Student: The target is the HigA family addiction module antidote protein from Aeromonas: MHNPPHPGELLGKKIGLKIAEAARRLGVSRVSLSRVVNCRASLTSELAYRLELAGCGMASSWLAMQNDYDLAVIRKGPQPAVKALHNEEEIK

The starting nanobody, numbered sequentially along its chain, is: EVQLVESGGGLVQAGGSLRLSCVASGIISSKSFMAWYRQPPGNERDWVATIHGSLIFVADSVKGRFTVSRDNAKNTLYLQMNSLEPEDTATYYCWDSSKDIWGQGTLVTVSS

Predicted complex (target, then binder):
Amino acid sequence: MHNPPHPGELLGKKIGLKIAEAARRLGVSRVSLSRVVNCRASLTSELAYRLELAGCGMASSWLAMQNDYDLAVIRKGPQPAVKALHNEEEIK
Amino acid sequence: EVQLVESGGGLVQAGGSLRLSCVASGIISSKSFMAWYRQPPGNERDWVATIHGSLIFVADSVKGRFTVSRDNAKNTLYLQMNSLEPEDTATYYCWDSSKDIWGQGTLVTVSS
């Protein structure tokens, strides 16, 4: 695996509680939390902050990890032809 | 201001070993995730390993060969690289997730 881990992988190991109980304490639905833990949904800024309030990591760390994962996935996918926003050279 | 400085890179023959160090010059939160990345010549930066406390994640391409560890007393992150291959040639970077900062990198060259 060349991509950084989805933050759900670490979250699943750090929680230490059953998903239902963790969801209750975080104020989110069990389904919503389960999807993040199973790497099927992004870890949002709202969840990141609630995790910080609950003493589980720092919101900035969770969000940075999510960003790294998302960019790694995008870089491996198809891209259209992208032109520079600032032309420094022109076809003569 | 927190700065990360990598060291320990160099030239090594295939099959050899190196240990990289990343020293933080300021306070890094114990709740921060730290990671090693590498950028092979002419390629994009690739993830190598992430550590948080005792939780360690390692890229499949280096699993069993590379080990990451952290010495909180010395504020240092380590990457032990064994059984090095030419494809491991890259500039290796240390990253702190809480402040989203990178070191300047240390070059590792593995010759055949």
């Amino acid at each position: 695996m060349h991509n950084p881990p989805h933050p759900g992988e670490l979250l699943g190991k750090k929680i230490g509680l059953k998903i239902a109980e963790a969801a209750r304490r975080l104020g989110v639905s069990r389904v919503s939390l389960s999807r993040v833990v199973n790497c099927r949904a992004s870890l949002t800024s709202e969840l990141a902050y609630r995790l910080e309030l609950a003493g589980c990591g720092m919101a900035s760390s969770w969000l940075a990890m999510q960003n790294d994962y998302d960019l790694a996935v995008i870089r491996k996918g198809p891209q259209p032809a992208v032109k520079a926003l600032h032309n420094e050279e022109e076809i003569k | 201001e927190v700065q990360l400085v990598e060291s320990g890179g160099g030239l090594v023959q295939a099959g050899g070993s190196l240990r990289l160090s990343c020293v933080a010059s300021g306070i890094i939160s114990s709740k921060s995730f730290m990671a090693w990345y590498r950028q092979p010549p002419g390629n994009e930066r690739d993830w190598v390993a992430t550590i948080h406390g005792s939780l360690i994640f390692v890229a499949d391409s280096v699993k069993g060969r590379f080990t990451v560890s952290r010495d909180n007393a010395k504020n240092t992150l380590y990457l032990q690289m064994n059984s090095l291959e030419p494809e491991d040639t890259a500039t290796y970077y240390c990253w702190d997730s809480s402040k989203d900062i990178w070191g300047q990198g240390t070059l590792v060259t593995v010759s055949s």

All structures and binding effects here are computed estimates that only experiments could confirm.

Is binding predicted to be tighter or looser after F57Y, in CDR2?

Tutor: Looser, so the starting design remains the incumbent. Tyrosine adds a hydroxyl to the ring, but neither version has a reliable placement on the target, so no contact explains the loss.

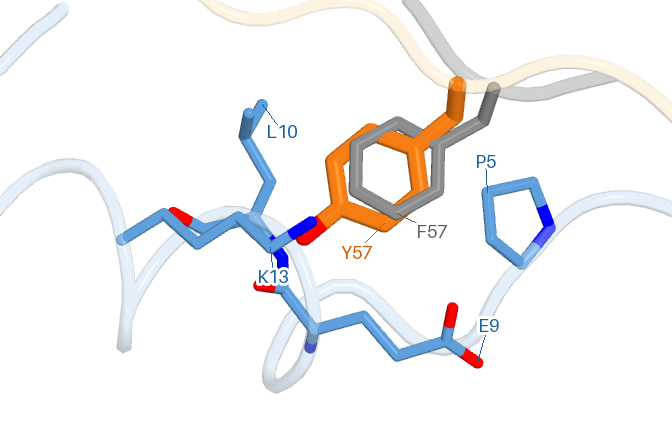
F57Y, with the old side chain gray, the new one orange, and target Pro5, Glu9, Leu10 and Lys13 blue. In every panel, a dashed line is a polar contact in that particular model; a bond that most other predictions lack is treated as absent in the text.

Student: Predict how S98K, in CDR3, affects complex formation.

Tutor: Complex formation is predicted to be disfavoured. A long, positive side chain replaces a small polar one, and the binding mode stays uncertain. Ser98 is kept.

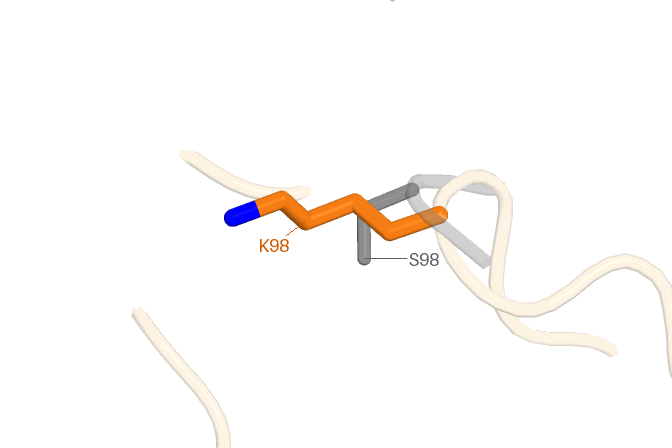
S98K, with the old binder laid onto the new pose and no target residue close enough to draw.

Student: How does S97K, next door, compare with the incumbent?

Tutor: It probably underperforms and is dropped. This lysine also leaves the nanobody without a dependable pose, so the cause is unclear.

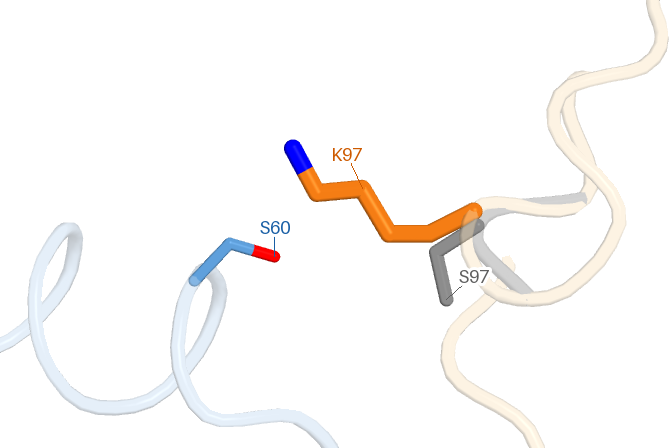
S97K near target Ser60, with the old binder superposed on the new pose.

Student: What is the net effect of combining F57W and S97K?

Tutor: A predicted net loss in binding, so neither is kept. The candidate has a larger ring and an extra charge but no settled position. S97K already does poorly alone, so tryptophan cannot be singled out for blame.

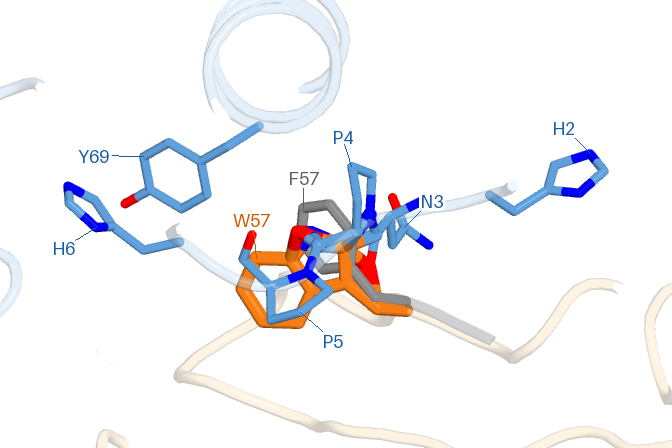
F57W with target His2, Asn3, Pro4, Pro5, His6 and Tyr69, the old binder overlaid on the new pose.

Student: Tighter or looser after W95G, in CDR3?

Tutor: Neither, really, in the prediction. The whole indole side chain goes, and the glycine makes no consistent contact with the target. The incumbent keeps Trp95.

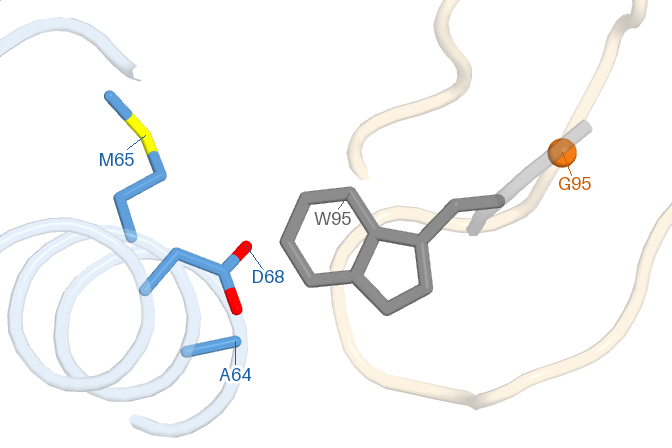
W95G beside target Ala64, Met65 and Asp68.

Student: What should S29Q, in CDR1, do to complex formation?

Tutor: It is predicted to leave it about the same. Glutamine offers a longer polar reach, yet no convincing pose emerges, and Ser29 stays.

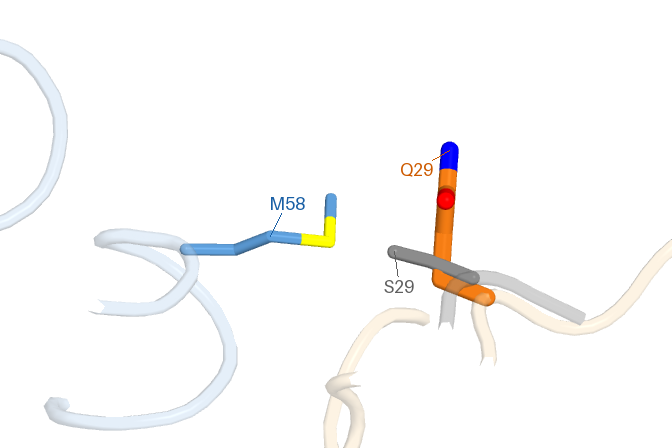
S29Q beside target Met58.

Student: Evaluate F33M, also in CDR1, against the incumbent.

Tutor: It probably falls short and is set aside. A flexible hydrophobic chain replaces a rigid ring, but there are no trustworthy contacts to interpret.

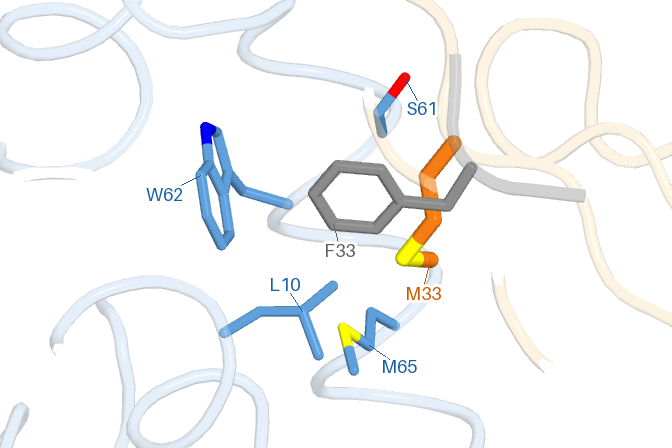
F33M with target Leu10, Ser61, Trp62 and Met65.

Student: What is the net effect on binding of F57L?

Tutor: A large predicted gain, making this candidate the incumbent. With phenylalanine the pose is uncertain, whereas binder Leu57 nestles against target Pro5, Glu9, Leu10 and Lys13. Proline, leucine and the carbon stems of the charged residues offer a nonpolar surface. Since phenylalanine, tyrosine and the tryptophan-containing candidate all fare worse, this patch seems to suit a compact aliphatic side chain better than an aromatic ring.

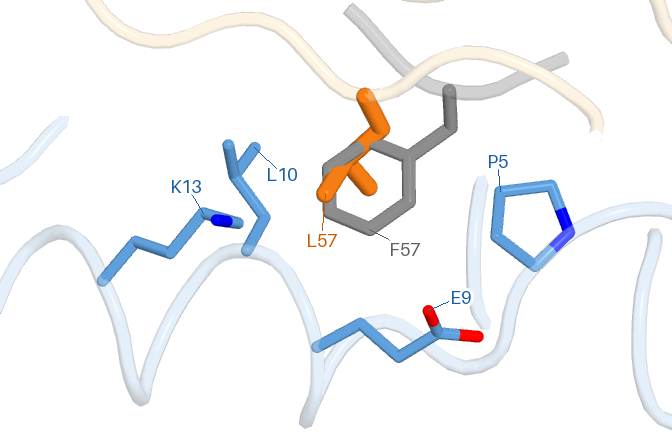
F57L with target Pro5, Glu9, Leu10 and Lys13.

Student: With Leu57 in place, is binding tighter or looser after S32L, in CDR1?

Tutor: Far looser, by prediction, so Ser32 stays. That serine only grazes target Met58 and Ser61, yet with leucine the defined pose disappears. There may be too little room here for a bulky side chain.

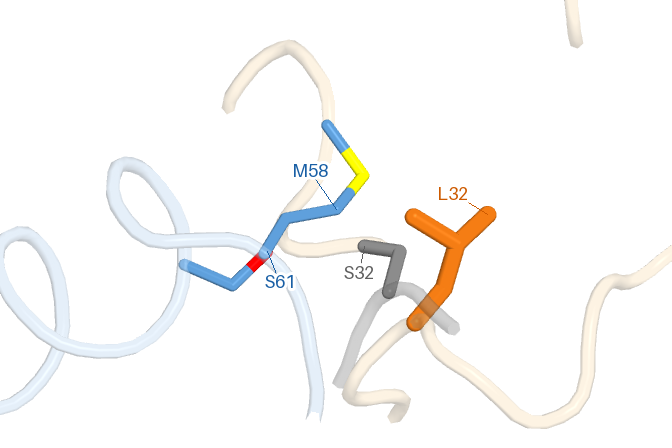
S32L beside target Met58 and Ser61.

Student: Predict the outcome of F33I in CDR1 together with G53E in CDR2.

Tutor: Complex formation is predicted to be favoured, and both substitutions are carried forward. Like the phenylalanine, binder Ile33 rests against target Leu10, Ser61, Trp62 and Met65, with a backbone hydrogen bond to Ser61. Binder Gly53 has no lasting contact, while Glu53 forms a salt bridge with target Lys14. Meanwhile, binder His52 loses its hydrogen bond to that lysine, and binder Leu55 parts from target Leu10. The charge pairing may help, as may isoleucine's shape, but neither substitution is tested alone.

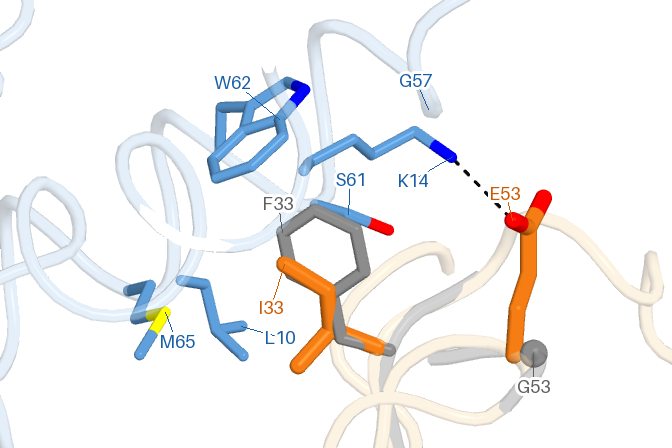
F33I and G53E with target Leu10, Lys14, Gly57, Ser61, Trp62 and Met65.

Student: How does L55T, in CDR2, measure up to this incumbent?

Tutor: It probably matches it, so Leu55 remains. The leucine lies against target Lys13 and Lys14. Threonine keeps those contacts and adds target Leu10, while binder His52 regains its hydrogen bond to Lys14. The extra contacts bring no clear predicted benefit.

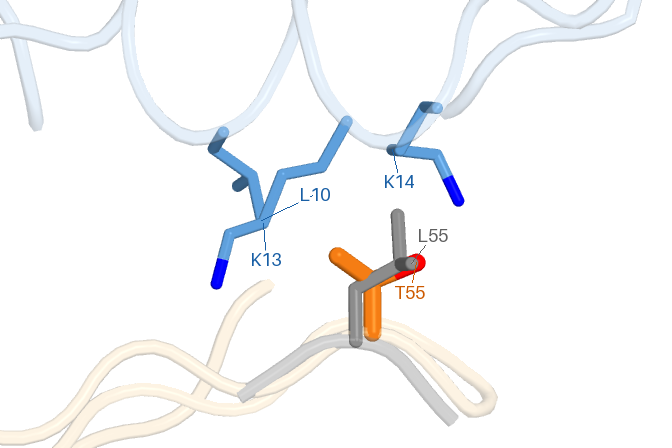
L55T beside target Leu10, Lys13 and Lys14.

Student: What net effect does H52N have, in the same loop?

Tutor: Essentially none is predicted, and it is not adopted. Binder His52 leans on target Leu10 and Lys14. Asparagine still touches Leu10 and now hydrogen-bonds to Lys14, apparently an even trade between polar side chains.

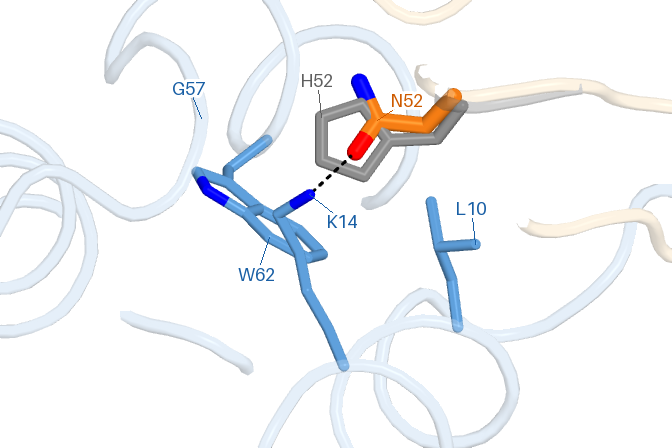
H52N with target Leu10, Lys14, Gly57 and Trp62.

Student: Tighter or looser after H52L?

Tutor: Tighter, as modelled, and this becomes the incumbent. Leucine keeps histidine's contact with target Leu10 but exchanges Lys14 for Gly57 and Trp62. Elsewhere, a hydrogen bond forms between the backbones of binder Lys31 and target Met58, while binder Ser98 loses its backbone hydrogen bond to target Ser60. Since asparagine only equals histidine, the gain plausibly comes from placing a nonpolar side chain against the target's hydrophobic Leu10 and Trp62.

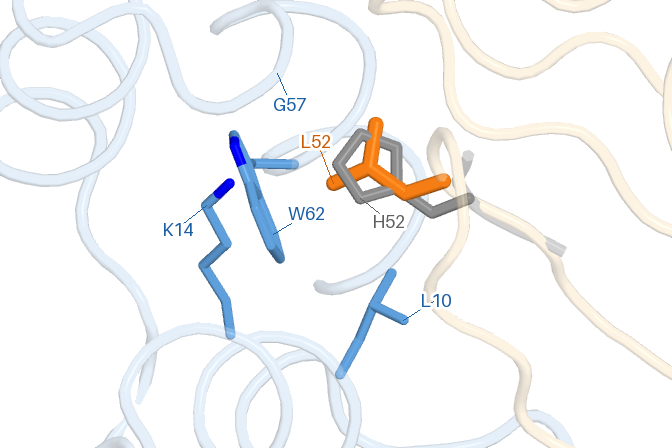
H52L with target Leu10, Lys14, Gly57 and Trp62.

Student: Predict what K31R, in CDR1, does to complex formation.

Tutor: It is expected to leave it largely unaffected, so Lys31 stays. The lysine touches target Gly57 and hydrogen-bonds to the backbone at target Gly55 and Met58. Arginine keeps the positive charge and lies against Gly55 and Gly57 without those bonds, which suggests they are replaceable.

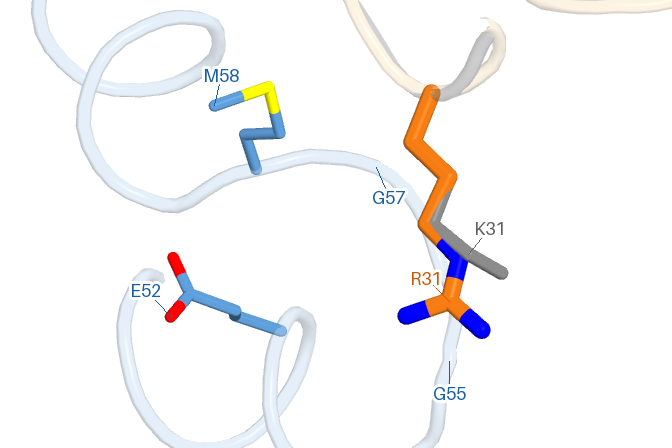
K31R with target Glu52, Gly55, Gly57 and Met58.

Student: Evaluate I56L, in CDR2, against the incumbent.

Tutor: It probably performs about equally, and Ile56 is retained. Either isomer merely brushes target Lys13, so branching may matter little here. Binder Asp46 loses its contact with target His2 at no evident cost.

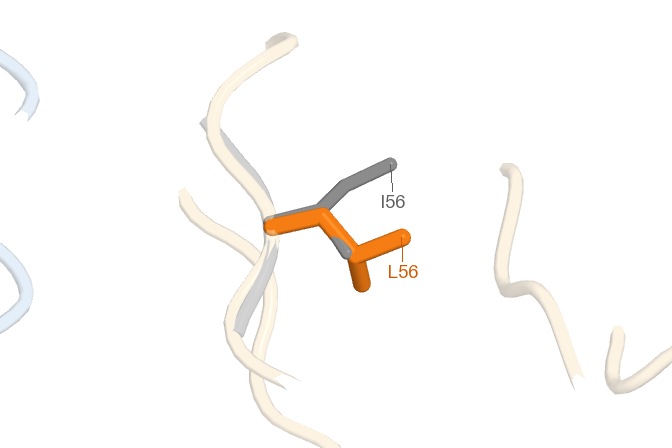
I56L, with no target residue near enough to show.

Student: What is the net effect of W95K, in CDR3?

Tutor: A net loss in predicted binding, so Trp95 stays. Its ring sits against target Ala64 and Asp68, whereas lysine makes a salt bridge to Asp68. Binder Lys31 and Ser98 gain packing against target Met58 and Ser61, respectively. However, binder Ser29 and Glu44 lose theirs against target Met58 and His2, and binder Ser32 loses its hydrogen bond to target Ser61.

The salt bridge apparently cannot repay the lost ring packing and these wider shifts. Glycine makes little difference in the starting design, so tryptophan's value may depend on an established pose.

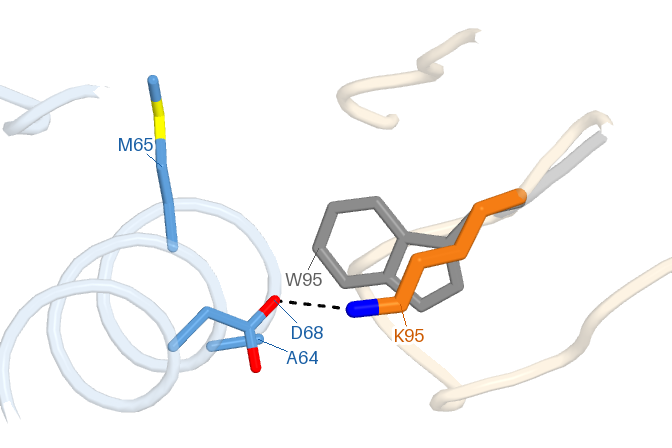
W95K beside target Ala64, Met65 and Asp68.

Student: Which design is best overall?

Tutor: The one carrying F33I, H52L, G53E and F57L. It is predicted to bind far better than the start, with a confidently modelled interface: EVQLVESGGGLVQAGGSLRLSCVASGIISSKSIMAWYRQPPGNERDWVATILESLILVADSVKGRFTVSRDNAKNTLYLQMNSLEPEDTATYYCWDSSKDIWGQGTLVTVSS

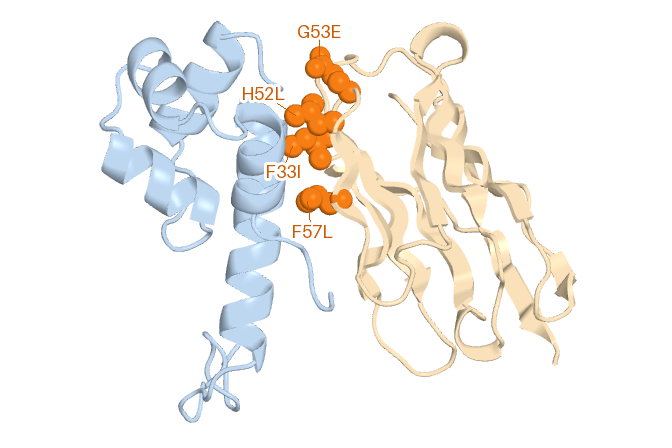
The whole final complex, with the target pale blue, the binder pale orange and side chains that differ from the start as orange spheres.

Student: What does this target want from a binder?

Tutor: The predictions favour branched aliphatic side chains around target Leu10. Binder Leu57, which also meets target Pro5, Glu9 and Lys13, has the strongest support, followed by binder Leu52, which reaches target Trp62. Binder Ile33 shares that hydrophobic surface, but is supported only jointly with Glu53, whose salt bridge is not among the final contacts.

Around this core, the predictions favour a small serine at binder position 32, hydrogen-bonded to target Ser61, and tryptophan over lysine at 95. Binder Ser29, Lys31, Ser97 and Ser98 contact the target between Gly55 and Ser61. The nanobody's framework residues Tyr37, Glu44 through Trp47, and Trp102 hold the target's N-terminal segment, though no substitution tests them. Binder positions 31, 55 and 56 tolerate the alternatives tried.

In the binder, the predictions argue against aromatic rings at 57, bulk at 32 and, with less structural evidence, methionine at 33 or lysine at 97 or 98. An added hydrogen bond or salt bridge does not by itself promise tighter predicted binding, and the clearest gains accompany well-fitted nonpolar packing.